Biochemist: The target is a bacterial winged helix DNA-binding domain-containing protein.

Target sequence: MVVNLFQNFNKAFESKVRLGIMSILMVNDNVDFSTLKDLLQVTDGNLASHSKALEELNYIKISKQFIGKKPNTTYEATEIGKKAFADHLNSLELLLKSNK

Starting nanobody, numbered sequentially along the chain: EVQLVESGGGLVQPGGSLRLSCAASGRTSSDDMMAWYRQAPGKGRELVAGIDPKGETQYADSVKGRFTISRDNAKNTLYLQMNSLRPEDTAVYYCAAVIDGDTDDEDSDDPYKMYWGQGTLVTVSS

Structure prediction before any mutation:
Amino acid sequence: MVVNLFQNFNKAFESKVRLGIMSILMVNDNVDFSTLKDLLQVTDGNLASHSKALEELNYIKISKQFIGKKPNTTYEATEIGKKAFADHLNSLELLLKSNK
Amino acid sequence: EVQLVESGGGLVQPGGSLRLSCAASGRTSSDDMMAWYRQAPGKGRELVAGIDPKGETQYADSVKGRFTISRDNAKNTLYLQMNSLRPEDTAVYYCAAVIDGDTDDEDSDDPYKMYWGQGTLVTVSS
């Protein structure tokens, strides 16, 4: 059996923005848009497109509501997303150790 | 661009009912939040009712139990059923669409852009 060193890599996390989103959401519940944008230092459109990609994979949940008269958007990791991220980190760590 | 066209406003007696419609076109999708706002003479614009992409609704306390927001995604149309109308409901009613992540502003503090209709007048008077 031929083992591709990259076949265990999750392509969703090859983007630094998507990697960053998941990193923040692994340790913070229910983060709003402005907080996530400030931590990642990205544009509104860049955050929106990458978070949509993660939502389509069911790795995050995006919630929209009104707080007072203003729209508000919040983000949280799903259990599926948390496991996928943890698996990716483990695969990277094992790869680094195996290439010494 | 987004275009929102309200209809259904008019003059009605206290206790009466009206149904407002808002036809949406352009860069809208079923993934956008939509809402009804109103502006009474001499006052600021306030949220009346909102509906999210999952169909969950929010209402101002002053209209709970009397107003119902709904949307028809196939027709791209937002509705507001207003029952038991009172004189204090007199206002211009605006349809709004909240479009996430489609902005040219790189450093905006808000994650959305709001698009507004031109409004429809509702007058509740004897």
């Amino acid at each position: 059996m031929v083992v591709n060193l990259f076949q265990n890599f999750n392509k969703a996390f090859e983007s630094k923005v998507r990697l960053g989103i998941m990193s923040i959401l692994m340790v913070n519940d229910n983060v709003d848009f402005s907080t996530l944008k400030d931590l990642l230092q990205v544009t509104d459109g860049n955050l929106a497109s990458h978070s949509k990609a993660l939502e389509e994979l069911n790795y995050i949940k995006i919630s929209k509501q009104f707080i007072g008269k203003k729209p508000n958007t919040t983000y949280e990791a799903t259990e599926i997303g948390k496991k996928a991220f943890a698996d990716h980190l483990n695969s990277l760590e094992l790869l680094l150790k195996s290439n010494k | 661009e987004v275009q929102l066209v309200e209809s259904g406003g008019g003059l009605v007696q206290p206790g009466g009912s009206l149904r407002l419609s808002c036809a949406a076109s352009g860069r809208t999708s079923s993934d956008d939040m939509m809402a009804w706002y109103r502006q009474a003479p001499g006052k600021g614009r306030e949220l009346v009712a909102g509906i999210d992409p999952k169909g969950e609704t929010q209402y101002a306390d002053s209209v709970k139990g009397r107003f119902t927001i709904s949307r028809d995604n196939a027709k791209n149309t937002l509705y507001l059923q207003m029952n038991s109308l009172r004189p204090e409901d007199t206002a211009v009613y605006y349809c709004a669409a909240v479009i996430d992540g489609d902005t040219d502003d790189e450093d905006s503090d808000d994650p959305y852009k709001m698009y507004w209709g031109q409004g429809t007048l509702v007058t509740v008077s004897s």

Structural biologist: All the structures and binding outcomes we discuss are computed, and none is measured.

Biochemist: What happens with D31Y and A35Y in the nanobody's CDR1?

Structural biologist: The pair is expected to reduce affinity. In the parent sequence, meaning the best design so far, D31 forms a salt bridge with target K52 and a backbone hydrogen bond to target K64, while A35 rests against target F66. The mutant has no reliable predicted pose, so lost charge pairing and crowding by tyrosine are only possible explanations.

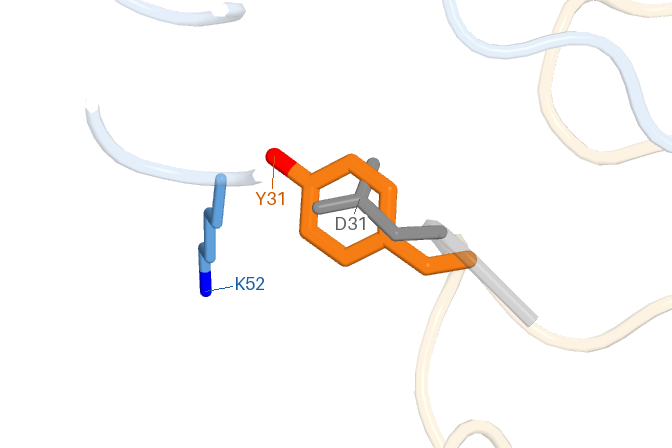
D31Y is shown near target K52, with the old side chain gray, the new one orange and the target blue. Only one of the repeated predictions is pictured each time, with dashes for its possible hydrogen bonds; the text counts only contacts that most of the models share.

Biochemist: What about V98A, G101S and D110E in CDR3?

Structural biologist: Predicted affinity is about the same, so the parent sequence stays. A98 still touches target P71, S101 finds no steady partner, and E110 loses the salt bridge to target K70. Among other shifts, binder K54 pairs with target E55, so gains may offset losses.

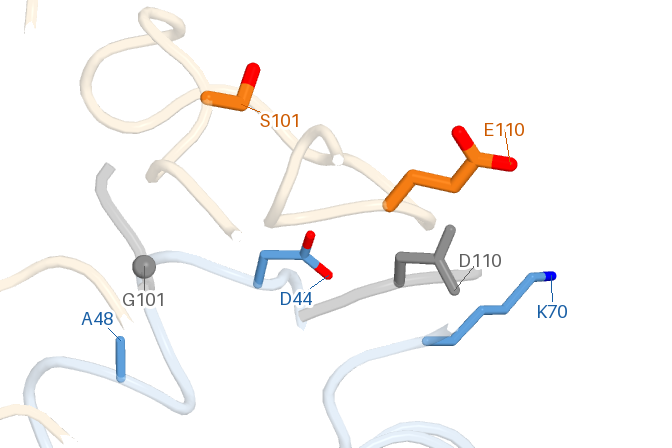
D110E and G101S appear with target D44, A48 and K70.

Biochemist: And M33H in CDR1 with E106K in CDR3?

Structural biologist: That mutant is computed to be unfavorable. Binder M33 lies across target K64, Q65, F66 and P71, and binder E106 touches target T43. A rigid, polar histidine may fit that surface less well than flexible methionine, but the mutant cannot be placed with confidence, and the charge reversal could also matter.

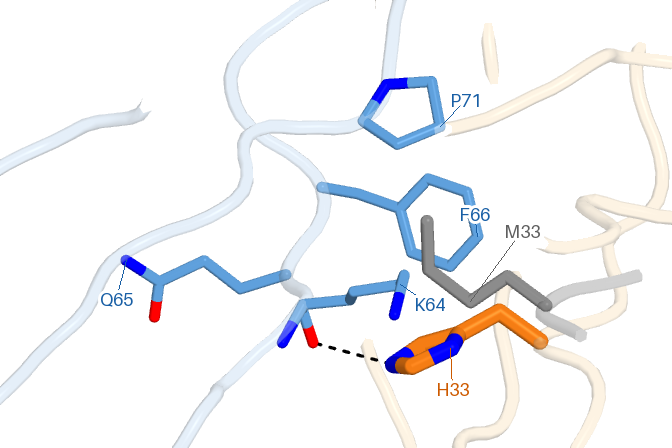
M33H is shown among target K64, Q65, F66 and P71.

Biochemist: How does Q58W in CDR2 fare with D100E and S108W in CDR3?

Structural biologist: They are expected to reduce affinity, and the binding pose becomes uncertain. In the parent sequence, Q58 lies against target F66 and hydrogen bonds to its backbone, D100 pairs with target K64, and S108 makes a backbone hydrogen bond to target K37. Two bulky rings and a longer acid might disturb these polar contacts, which depend on spacing.

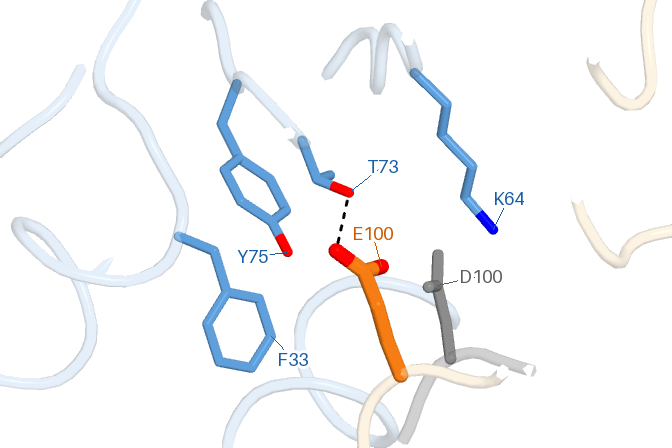
D100E appears with target F33, K64, T73 and Y75.

Biochemist: Suppose M33D and A35Y in CDR1 are combined with Q58Y.

Structural biologist: The computed result is unfavorable, with no dependable pose. All three original binder residues touch target F66. Placing a charge and two large rings around one phenylalanine could cost both hydration and space, though the effects cannot be separated.

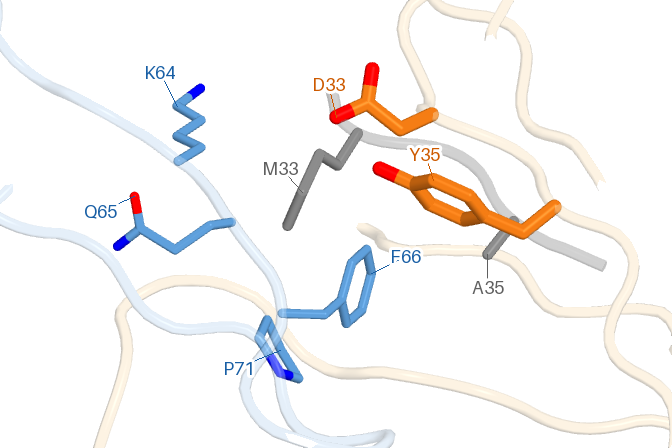
M33D and A35Y are shown with target K64, Q65, F66 and P71.

Biochemist: What if D31Q in CDR1 comes with T103Y and S108H in CDR3?

Structural biologist: Affinity is expected to be essentially unchanged, and the parent sequence is retained. Q31 loses aspartate's contacts with target K52 and K64. Where threonine touches only target D44, the larger Y103 also covers target G45 and A48, and the backbone hydrogen bond from binder position 108 moves from target K37 to D44. Binder D107 picks up a salt bridge with target K37. The added CDR3 contacts may balance what CDR1 gives up.

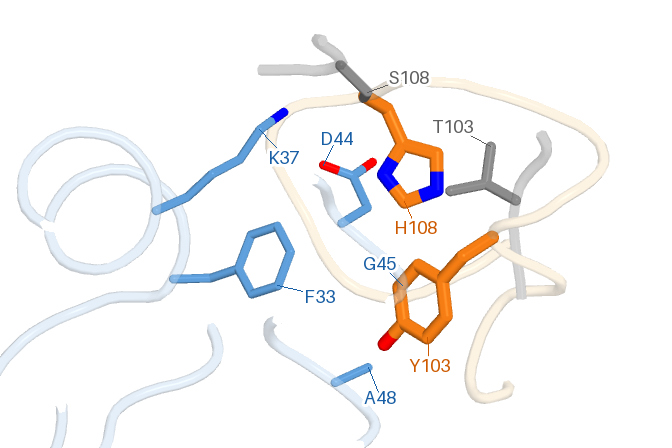
T103Y and S108H appear with target F33, K37, D44, G45 and A48.

Biochemist: What do K54N in CDR2 and V98I and S108I in CDR3 do?

Structural biologist: Together they are expected to reduce affinity. Binder K54 sits near the like charge of target K61, so neutralizing it could help, but any benefit appears outweighed. The isoleucines alter residues that contact target P71 and K37. Without a trustworthy pose, the cause stays open.

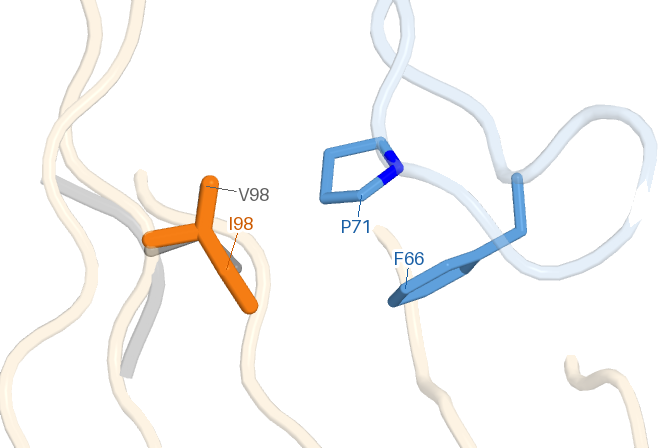
V98I is shown beside target F66 and P71.

Biochemist: How about Q58Y with the CDR3 mutations G101N and P111L?

Structural biologist: This combination is computed to be unfavorable and yields no convincing pose. In the parent sequence, G101 grazes target D44, G45 and A48, and P111 leans on target F33. The replacements may reshape the loop, while tyrosine may fail to reproduce glutamine's hydrogen bond to target F66.

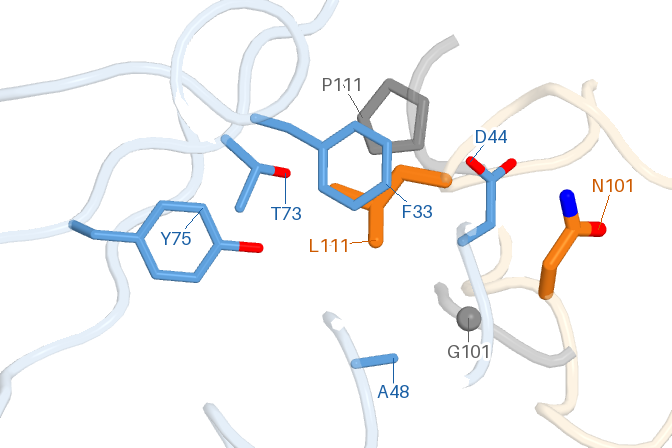
P111L and G101N appear with target F33, D44, A48, T73 and Y75.

Biochemist: And M34V in CDR1, together with Q58M and P111H?

Structural biologist: These are expected to reduce affinity, leaving the pose unresolved. Binder M34 only brushes target F66. Methionine at 58 is about the size of glutamine but lacks its hydrogen-bonding amide, and histidine at 111 adds bulk where proline meets target F33. Any of the three might contribute.

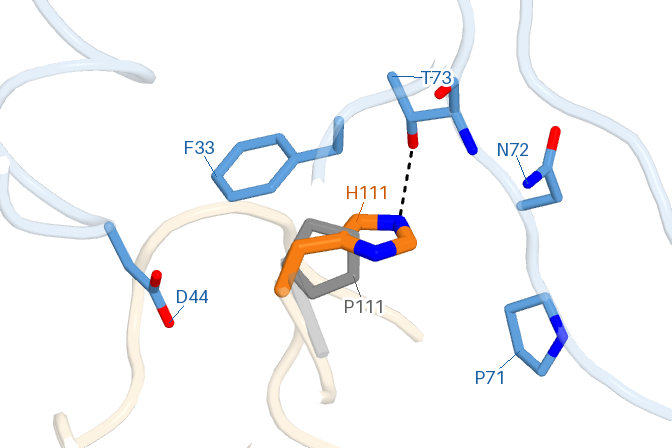
P111H is shown with target F33, D44, P71, N72 and T73.

Biochemist: What comes of D52W in CDR2 with V98L and P111M?

Structural biologist: The mutant is computed to be unfavorable. Binder D52 scarcely reaches target K64, while V98 and P111 contact target P71 and F33, respectively. All three replacements are larger, so crowding is plausible, but there is no reliable pose to confirm it. The parent sequence is still the starting one.

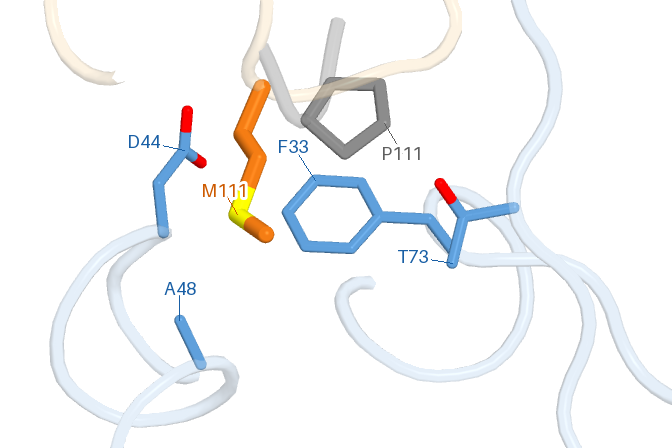
P111M appears with target F33, D44, A48 and T73.

Biochemist: What about D31P in CDR1 with D102T and P111G in CDR3?

Structural biologist: This mutant is expected to enhance affinity and becomes the parent sequence. P31 gives up the contacts with target K52 and K64, position 102 has no steady partner before or after, and G111 only skims target F33 and D44. The binder's framework Y37 gains packing against target K69. These contacts hardly explain the gain, though glycine may let CDR3 settle more comfortably.

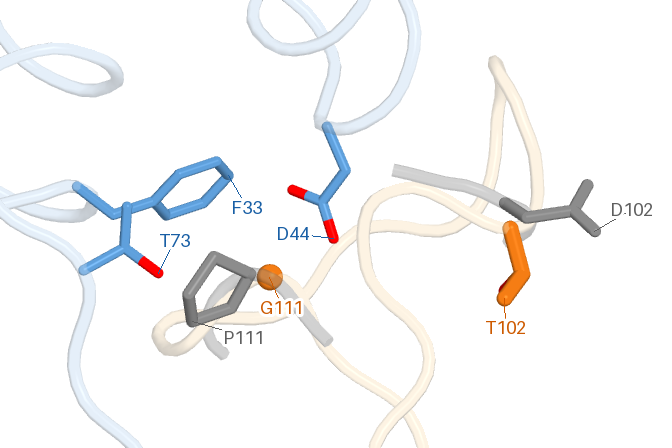
P111G and D102T are shown with target F33, D44 and T73.

Biochemist: On that background, how do K54F in CDR2 and S108E and Y112F in CDR3 fare?

Structural biologist: They are computed to be unfavorable and are not kept. In the parent sequence, K54 grazes target I62, S108 hydrogen bonds with target K37 and D44, and Y112 rests on target P71. Glutamate at 108 could repel target D44, but the mutant's pose is too uncertain to show this.

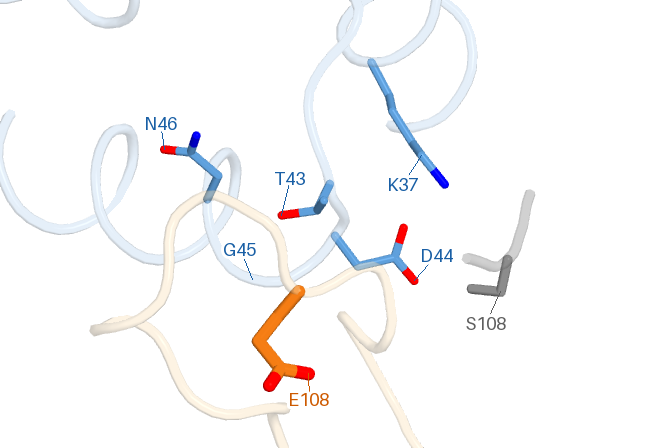
S108E, with the mutant laid onto the parent sequence's pose, appears with target K37, T43, D44, G45 and N46.

Biochemist: And M33L in CDR1 with G101P in CDR3?

Structural biologist: The pair is computed to be favorable, and both carry forward. L33 keeps methionine's contacts with target K64, Q65 and F66, though not P71. Where glycine hardly reaches target A48, P101 packs against target D44 and A48. Binder T103 now touches target G45, and binder D109 gains a salt bridge to target K37 and a backbone hydrogen bond to target D44. Proline may steady the loop while leucine preserves nonpolar packing, but neither is tested alone.

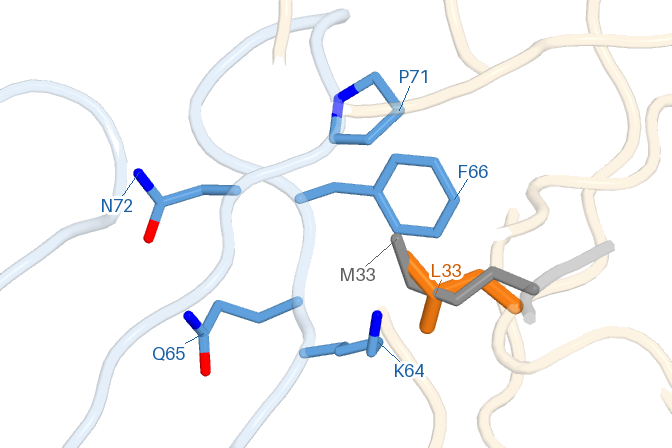
M33L is shown among target K64, Q65, F66, P71 and N72.

Biochemist: What follows from P31D, V98F and Y112F?

Structural biologist: They are expected to enhance affinity, and all three enter the parent sequence. The restored D31 regains its backbone hydrogen bond to target K64. F98 spans target F66 and P71, whereas valine reaches only P71, and F112 adds target N72 to its P71 contact. Binder Q58 gains a hydrogen bond to the backbone of target G68, although binder D32 loses a salt bridge to target K64. The aromatic rings plausibly cover this nonpolar patch better. Y112F also occurs in an unfavorable mutant, so the accompanying mutations matter.

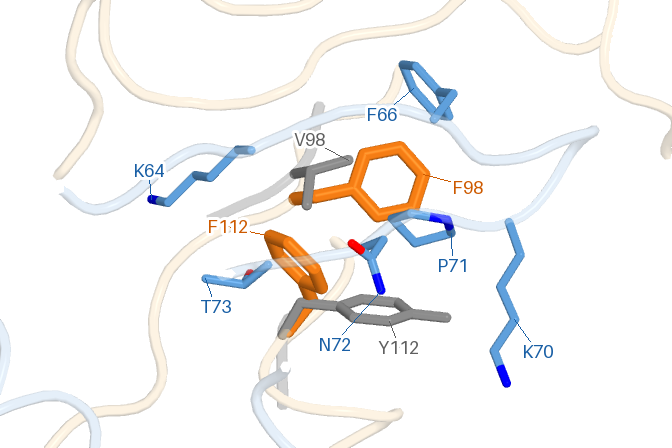
Y112F and V98F appear with target K64, F66, K70, P71, N72 and T73.

Biochemist: How about the CDR3 neighbors G111V and F112S?

Structural biologist: These are expected to reduce affinity greatly, so the parent sequence stands. V111 touches target D44, but S112 loses the ring's contacts with target P71 and N72. The nanobody shifts, separating its F98 from target F66, its D105 from target G45 and its E106 from target T43. Losing the ring, restricting the backbone at 111, or both may unseat CDR3, despite new contacts elsewhere.

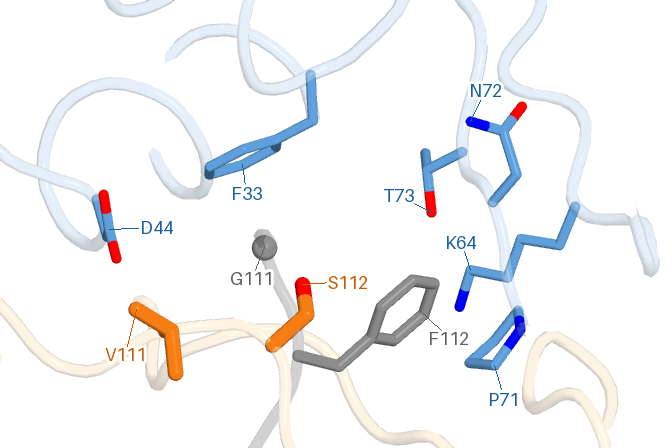
F112S and G111V are shown with target F33, D44, K64, P71, N72 and T73.

Biochemist: What is the effect of L33V in CDR1 with T103N and S108R in CDR3?

Structural biologist: It is computed to be strongly unfavorable, and none is kept. The shorter V33 loses target Q65. R108 retains a backbone hydrogen bond to target D44 but loses serine's other hydrogen bond and packing there. N103 gains a hydrogen bond to the backbone of target N46, yet binder F98, D105 and E106 lose the same contacts as in the previous mutant. Binder D109 and D110 also approach target D44, suggesting a rearranged loop with charge repulsion.

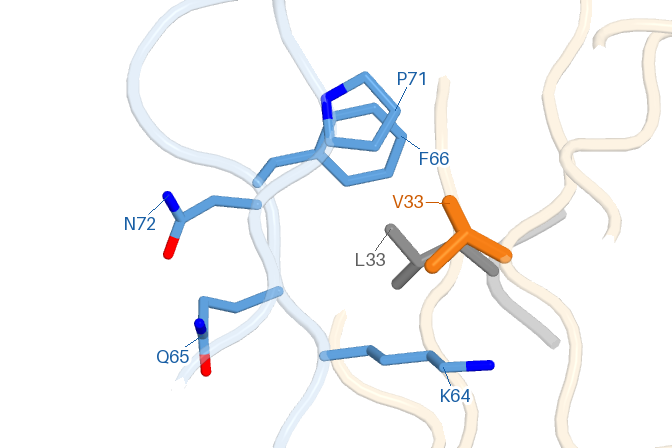
L33V appears among target K64, Q65, F66, P71 and N72.

Biochemist: And T28V in CDR1 with T103E in CDR3?

Structural biologist: This pair is computed to be favorable and joins the parent sequence. Position 28 has no steady target contact either way. T103 only brushes target G45 and S49, whereas the longer E103 packs against S49 and hydrogen bonds to it. Binder D32 also recovers its salt bridge with target K64. Glutamate's reach is a plausible explanation, although an indirect effect of V28 cannot be excluded.

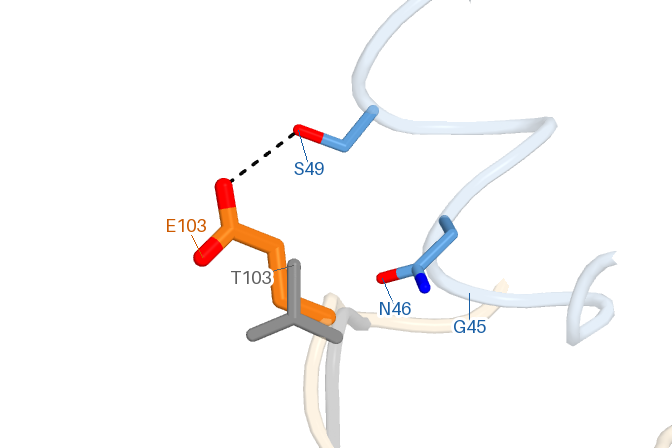
T103E is shown with target G45, N46 and S49.

Biochemist: Which design comes out best overall?

Structural biologist: That mutant does. It carries T28V, M33L, V98F, G101P, D102T, T103E, P111G and Y112F, and is expected to have greatly enhanced affinity over the start, with moderate confidence in the modelled interface.

Its sequence is: EVQLVESGGGLVQPGGSLRLSCAASGRVSSDDLMAWYRQAPGKGRELVAGIDPKGETQYADSVKGRFTISRDNAKNTLYLQMNSLRPEDTAVYYCAAFIDPTEDDEDSDDGFKMYWGQGTLVTVSS

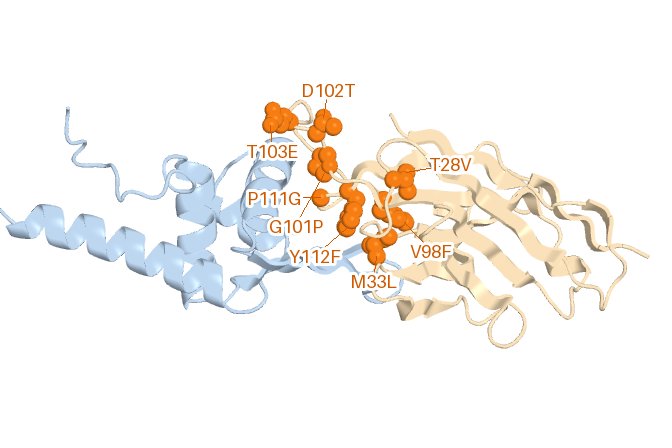
The final complex shows the target in pale blue and the binder in pale orange, with side chains that differ from the start as orange spheres.

Biochemist: So what does this target want from a binder?

Structural biologist: The predictions favor nonpolar cover over target F66 and P71, supplied by leucine at binder position 33 and phenylalanines at 98 and 112. Beside that patch, binder D32 and D100 pair with target K64, and binder Q58 combines packing against target F66 with a hydrogen bond to the backbone of target G68.

They also favor a CDR3 that follows the target from T43 to S49, with proline at 101 for packing, glutamate at 103 reaching target S49, backbone hydrogen bonds from D105 and E106, serine at 108 bonding to target D44, and glycine at 111.

The predictions disfavor mutants with histidine, aspartate or valine at binder position 33, tyrosine at 35, aromatics or methionine at 58, larger residues at 111, or serine at 112. Of the replacements at 108, only histidine appears in a mutant without a predicted loss. Because every mutant combines mutations, these preferences are inferences from combinations.